# A helical minibinder against a Bacteroidota peroxiredoxin

The target, a thioredoxin-dependent peroxiredoxin from Bacteroidota: MKINETVTKFCVKDQNGNEINSENLMGKKWVLYFYPKDMTPGCTQQACNIRDNYSLLKKHGIEIFGVSMDTAEKHQKFIEKYTLPFPLIVDTDKKLIDLFVTWGEKSFLGKVFNGILRKTFLINEENKIHYIIEKPKVKDHVQEILTHFGINS

The starting binder, 67 residues long: QSELERIYEEFEAMDFESMSASELEIIIDRYTARVPAVKDSVPEEESDLLNLNYDILDIAYMMKEAQ

The site on the target centred on T40 and the helix residues P41, G42 and Q45, with K37 and R118 nearby. It extended to a hydrophobic patch at F108 and L109, next to K111 and F113, and to a lysine-rich loop running from K135 to K139. The starting binder laid helix 3 across the centre, while helix 1 reached the hydrophobic patch and the end of helix 2 met the lysine-rich loop.

All structures and binding effects here were computed and would need experiments to confirm them. Each trial mutated the parent, meaning the best binder up to that point.

## The edges of the site and the P41 surface

Trial 1 made S47E in helix 3, and predicted binding stayed about level. Both serine and glutamate rested against target K137, but the glutamate also came close to the like-charged target D140. Any attraction to the lysine may have been offset by that repulsion. The starting design remained the parent.

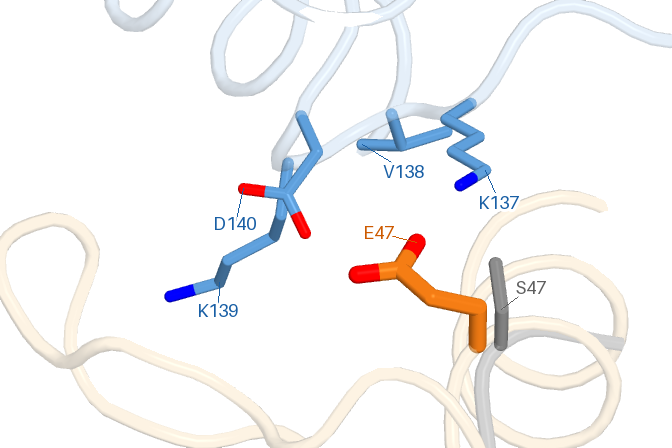
S47E beside target K137, V138, K139 and D140, with the old side chain in gray, the new one in orange and target residues in blue. Dashes in these pictures mark polar contacts in a single prediction; the text follows the consensus of the predictions, so the two can differ.

With R6I in trial 2, modelled binding stayed put. Neither side chain at this helix 1 position had a lasting contact with the target, which probably explains why a charge could be traded for a hydrocarbon so freely. The mutation was not kept.

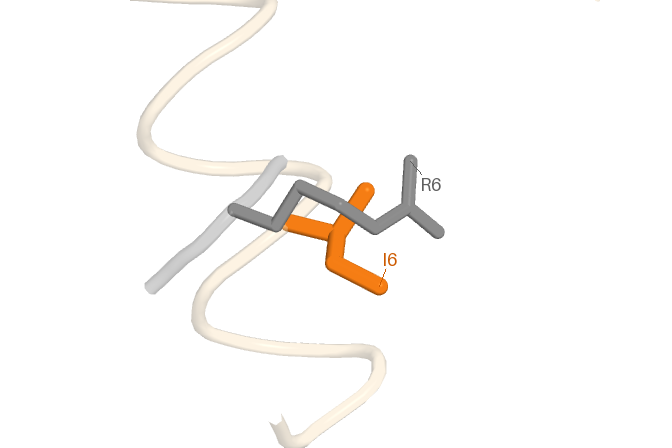
R6I, with no target residue near enough to be drawn.

For Y54S in trial 3, the prediction was weaker binding. The tyrosine on helix 3 had packed against target P41, G42, Q45 and V138, spanning the central helix and the lysine-rich loop. With serine, the binder could not be placed reliably, so its contacts were uncertain. A side chain that small was probably unable to cover the same surface, and Y54 stayed.

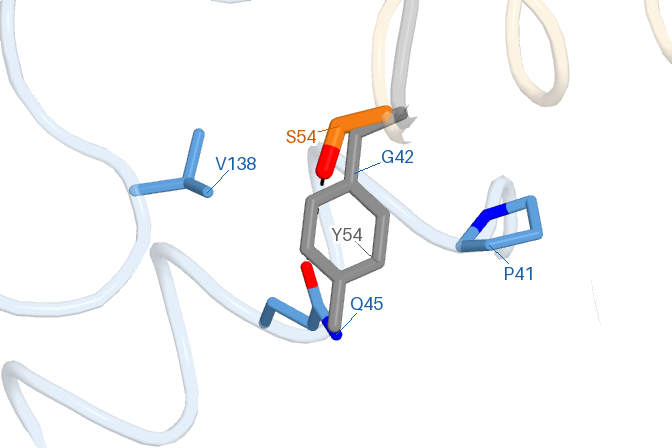
Y54S with target P41, G42, Q45 and V138.

## Helix 3 and the F108 to K111 patch

Trial 4 made N53L, and predicted binding rose sharply. Neither residue made steady contact with the target, but the binder shifted its pose. Binder F16 now packed on target F108 and L109, and binder E17 on target K111. In exchange, binder Y8 left target F108, and binder E12 lost its packing on target L109 and its backbone hydrogen bond to target K111.

The effect therefore appeared indirect: leucine may have improved packing between the binder's own helices and brought the loop after helix 1 onto the patch. The N53L design became the parent.

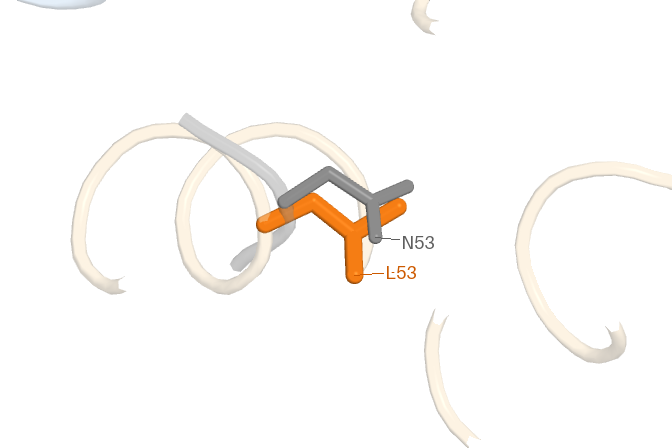
N53L, with no target residue within drawing range.

With E17L in trial 5, computed binding fell steeply. The glutamate had lain against target K111 and formed a salt bridge with it, whereas leucine made no lasting contact. Binder F16 also came off target F108 and L109, and binder I56 off L109, while binder E12 and M14 recovered contacts from the starting design. The charge pair probably helped hold the loop over the hydrophobic patch, and E17 was retained.

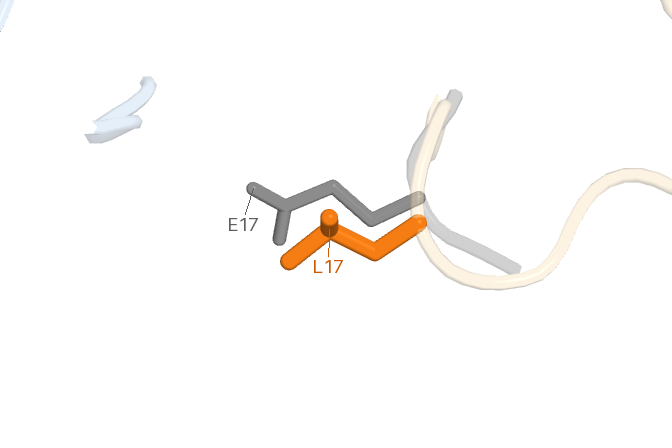
E17L, with the old binder overlaid on the new pose and no target residue close enough to show.

## Helix 3 and the loop leading into it

For Y54F in trial 6, the call was little change in predicted binding. Phenylalanine packed on target P41, G42, Q45 and V138 just as tyrosine had. Together with the serine result, this suggested that the ring did the work and the hydroxyl was dispensable. The parent kept its tyrosine.

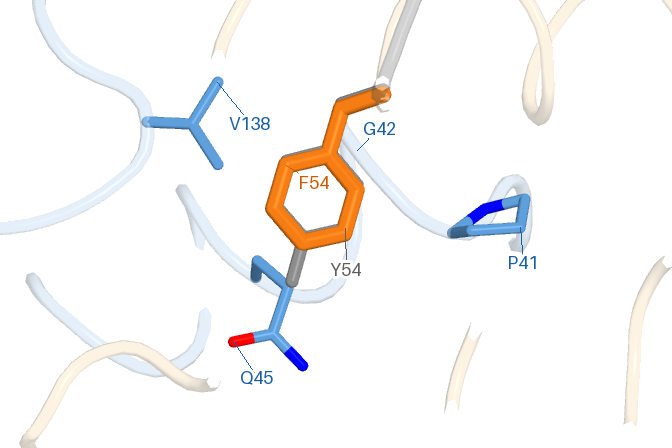
Y54F against target P41, G42, Q45 and V138.

Trial 7 made M62S in helix 3, and modelled binding dropped a long way. Methionine had packed on target K37, which serine only grazed. A lysine offers a hydrocarbon stem as well as a charge, and the long, nonpolar methionine was probably better able to cover it. M62 stayed.

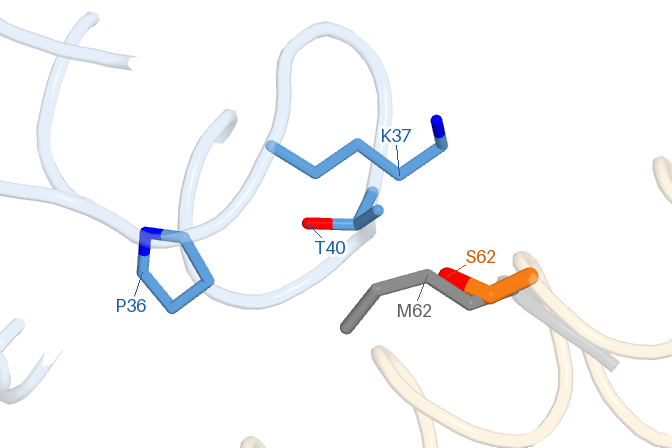
M62S near target P36, K37 and T40.

With E44D in trial 8, predicted binding held steady. The glutamate, in the loop before helix 3, had formed a salt bridge with target K137, and the shorter aspartate no longer engaged the target. That pair apparently contributed little, as is common for salt bridges exposed to water. The parent was unchanged.

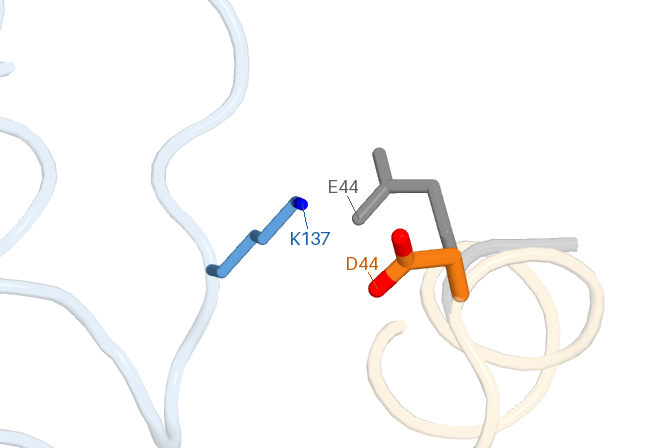
E44D and target K137.

## Helix 1 beside target L109

For Y8Q in trial 9, the prediction was much weaker binding. The tyrosine had packed on target L109, while glutamine had no stable contact. The surroundings rearranged too: binder F16 left target L109, binder E17 moved from target K111 to F113, and binder D55 lost its salt bridge to target R118.

New contacts, from binder F11 to target F108 and binder D15 to target K111, did not compensate. A polar residue here may have disturbed the binder's own packing, and the mutation was dropped.

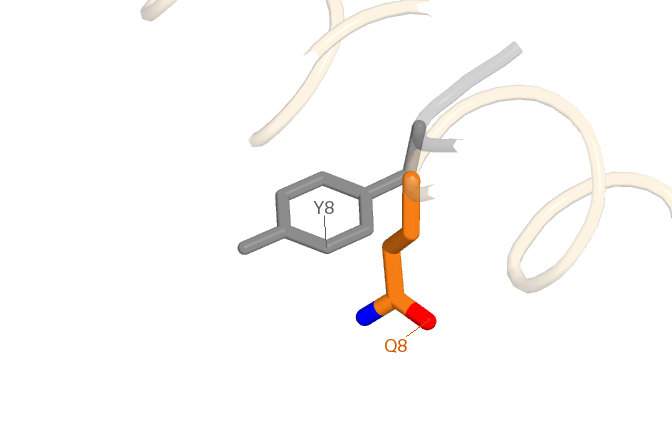
Y8Q, with the old binder superimposed on the new pose and no target residue near enough to draw.

Trial 10 made E12L, and computed binding moved in neither direction to speak of. Both side chains only brushed target L109, so the added hydrophobic surface found little to pack against. Binder Y8 also lost its contact with that leucine at no evident cost, suggesting that this contact alone did not explain the Y8Q result. E12 stayed.

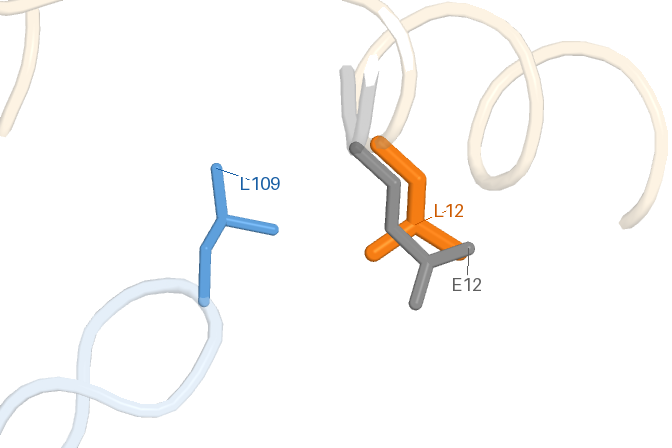
E12L beside target L109.

## The P41 surface and the end of helix 2

When trial 11 made Y54S again, now in the N53L parent, predicted binding fell heavily. This time the contacts could be read: serine lost target P41 and only skimmed G42, Q45 and V138. Binder T32 gained packing on target P41 without making up the loss. This supported the need for a large side chain at position 54, and the parent stood.

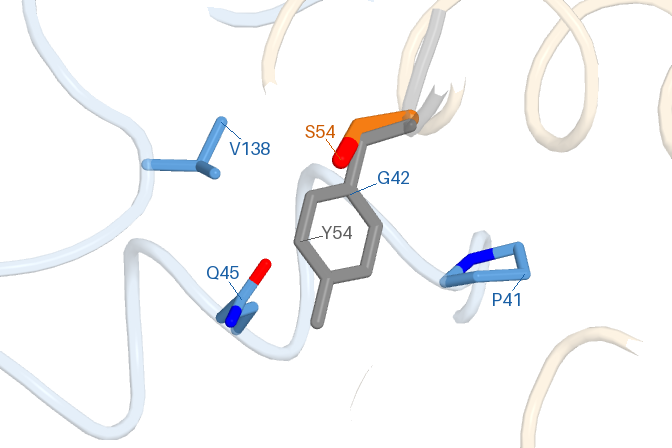
Y54S in the N53L background, with target P41, G42, Q45 and V138.

For V38A in trial 12, modelled binding was far down. In this parent the helix 2 valine had no steady target contact, and alanine came only lightly against target K139.

The larger changes lay elsewhere. Binder F16 left target F108 and L109, and binder E17 came off K111, while binder F11, E12 and M14 took over that patch. Valine may have supported the binder's shape, although its own contacts did not explain the loss. V38 was retained.

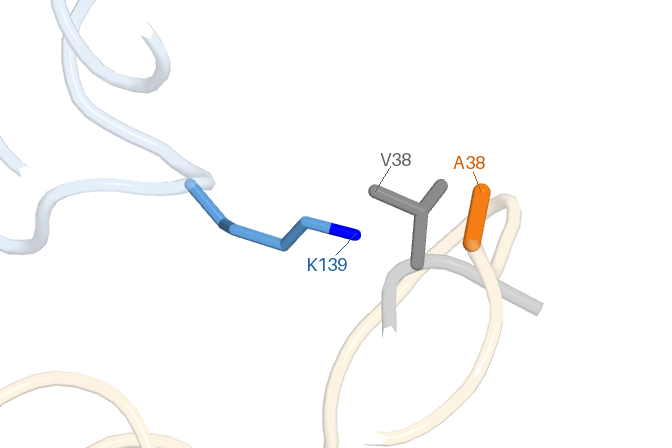
V38A near target K139, with the old binder laid over the new pose.

## Helix 3 from target T40 to V138

Trial 13 made Y61L, and predicted binding declined sharply. The tyrosine had covered target M39, T40 and P41, but leucine reached only T40. Binder M62 gained packing on target P36 and binder E65 a salt bridge to target K37, without rescuing the design. Hydrophobicity alone seemed insufficient where a broad ring had lain along the loop, so Y61 stayed.

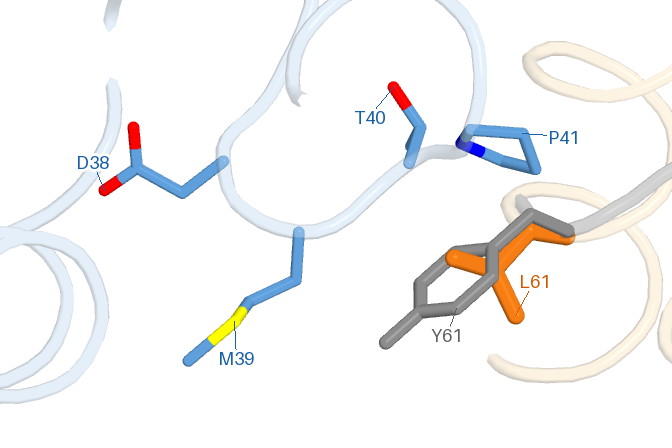
Y61L alongside target D38, M39, T40 and P41.

With N51W in trial 14, computed binding went down by a wide margin. Asparagine had hydrogen-bonded to the backbone of target P136 and V138, a job suited to its small amide. With tryptophan the binder adopted a different pose, and the indole packed on target P36 and K37. The bulky ring probably could neither fit the original spot nor reproduce its hydrogen bonding. N51 was kept.

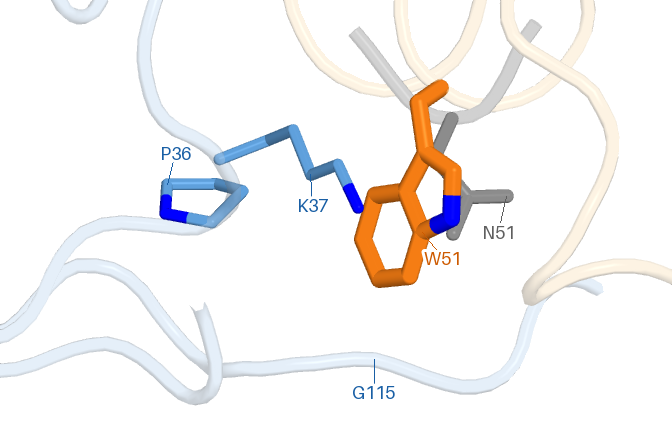
N51W with target P36, K37 and G115, and the old binder overlaid on the new pose.

For D58F in trial 15, the call was a large loss of predicted binding. Aspartate had packed on target T40 and G42, hydrogen-bonded to T40 and the G42 backbone, and formed a salt bridge with target R118. A carboxylate suits the start of a helix, where backbone NH groups lack partners, especially with an arginine beside it.

Phenylalanine offered none of that polar chemistry, and the variant had no dependable pose from which to read new contacts. D58 stayed.

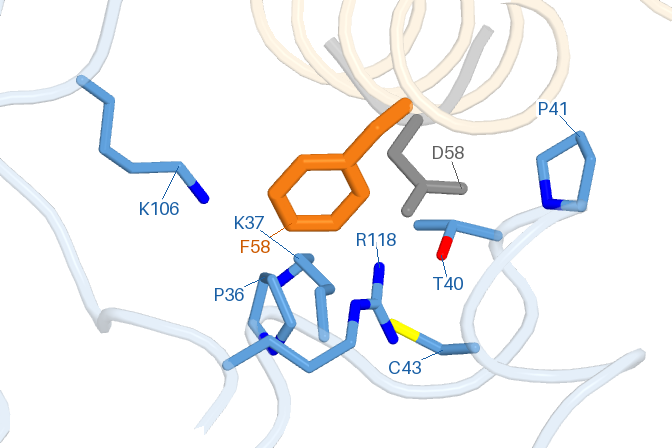
D58F laid onto the parent's pose, among target P36, K37, T40, P41, C43, K106 and R118.

## Helices 2, 1 and 3

Trial 16 made P36V in the binder's helix 2, and predicted binding went up. Neither residue was in lasting contact with the target, so the interface gave no direct explanation. Proline lacks the backbone NH used in helical hydrogen bonding, and replacing it may have steadied the helix. This design, carrying N53L and P36V, became the parent.

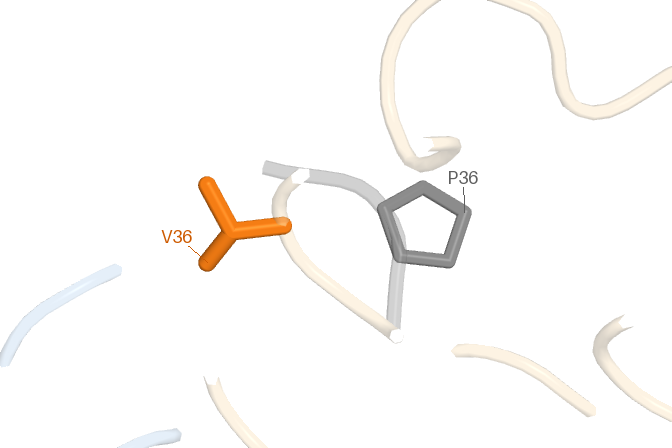
Binder P36V, with no target residue close enough to appear.

With Y8L in trial 17, modelled binding stayed about where it was. Leucine gave up the tyrosine's packing on target L109, just as glutamine had, yet without the penalty. Although the parents differed, the comparison suggested that position 8 needed hydrophobic bulk for the binder's own structure more than it needed to touch the target. The parent kept Y8.

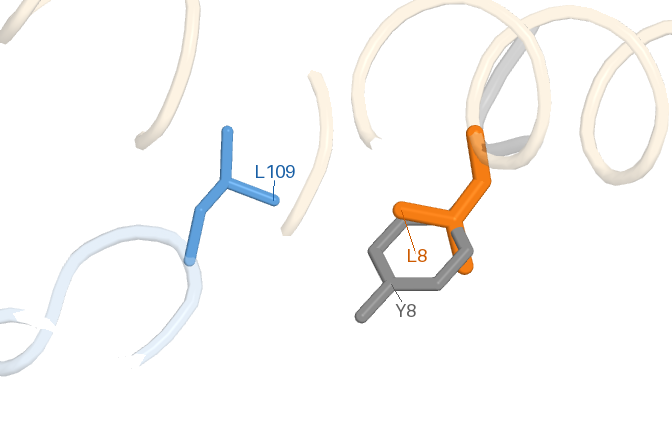
Y8L near target L109.

For L57E in trial 18, the prediction was a steep fall in binding. Leucine on helix 3 had packed against target P41, whereas glutamate lay against target F108 in a different pose. Burying a charge against the nonpolar proline ring was probably too costly for the original arrangement to survive. L57 was retained.

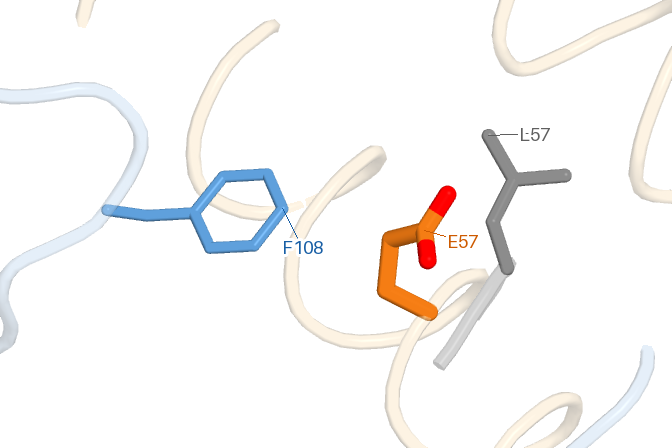
L57E by target F108, with the old binder superimposed on the new pose.

## The resulting complex

The best design came from trial 16 and carried N53L and P36V. Its interface was modelled with confidence, and its predicted binding was far better than that of the starting binder.

Its sequence: QSELERIYEEFEAMDFESMSASELEIIIDRYTARVVAVKDSVPEEESDLLNLLYDILDIAYMMKEAQ

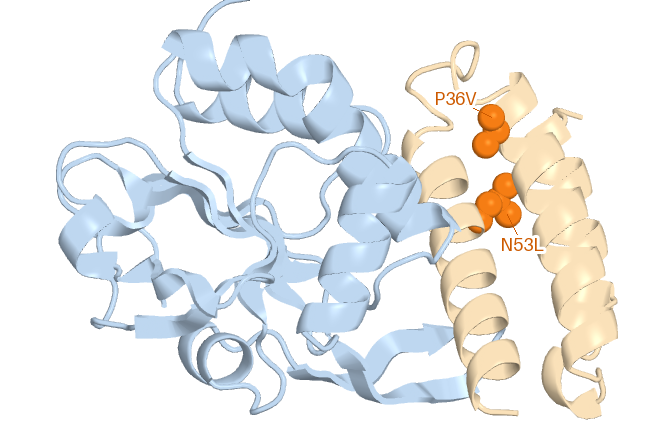
The whole final complex, with the target in pale blue, the binder in pale orange and the side chains changed by N53L and P36V as orange spheres.

## What the target wanted from a binder

The predictions favored a helix with nonpolar side chains around target P41: an aromatic ring at binder position 54, where tyrosine and phenylalanine both served, leucine at 57 and a broad ring at 61. They also favored a long nonpolar residue at 62 against target K37. The polar anchors were binder D58, facing target T40, G42 and R118, and binder N51, facing the backbone of target P136 and V138.

At the hydrophobic patch, the favored arrangement put binder F16 on target F108 and L109, with an acidic residue at 17 paired to target K111. Binder I56, I59 and M63 also covered this patch, though none was mutated. Supporting positions mattered as well, with the predictions preferring leucine at 53, valine at 36 and 38, and a sizeable hydrophobic residue at 8.

The changes to avoid, on these predictions, were smaller side chains at binder positions 38, 54, 61 and 62, bulky aromatics at 51 and 58, a charge at 57, a polar residue at 8 and loss of the acid at 17. Positions 6, 12, 44 and 47 tolerated the substitutions tried but gained nothing from them.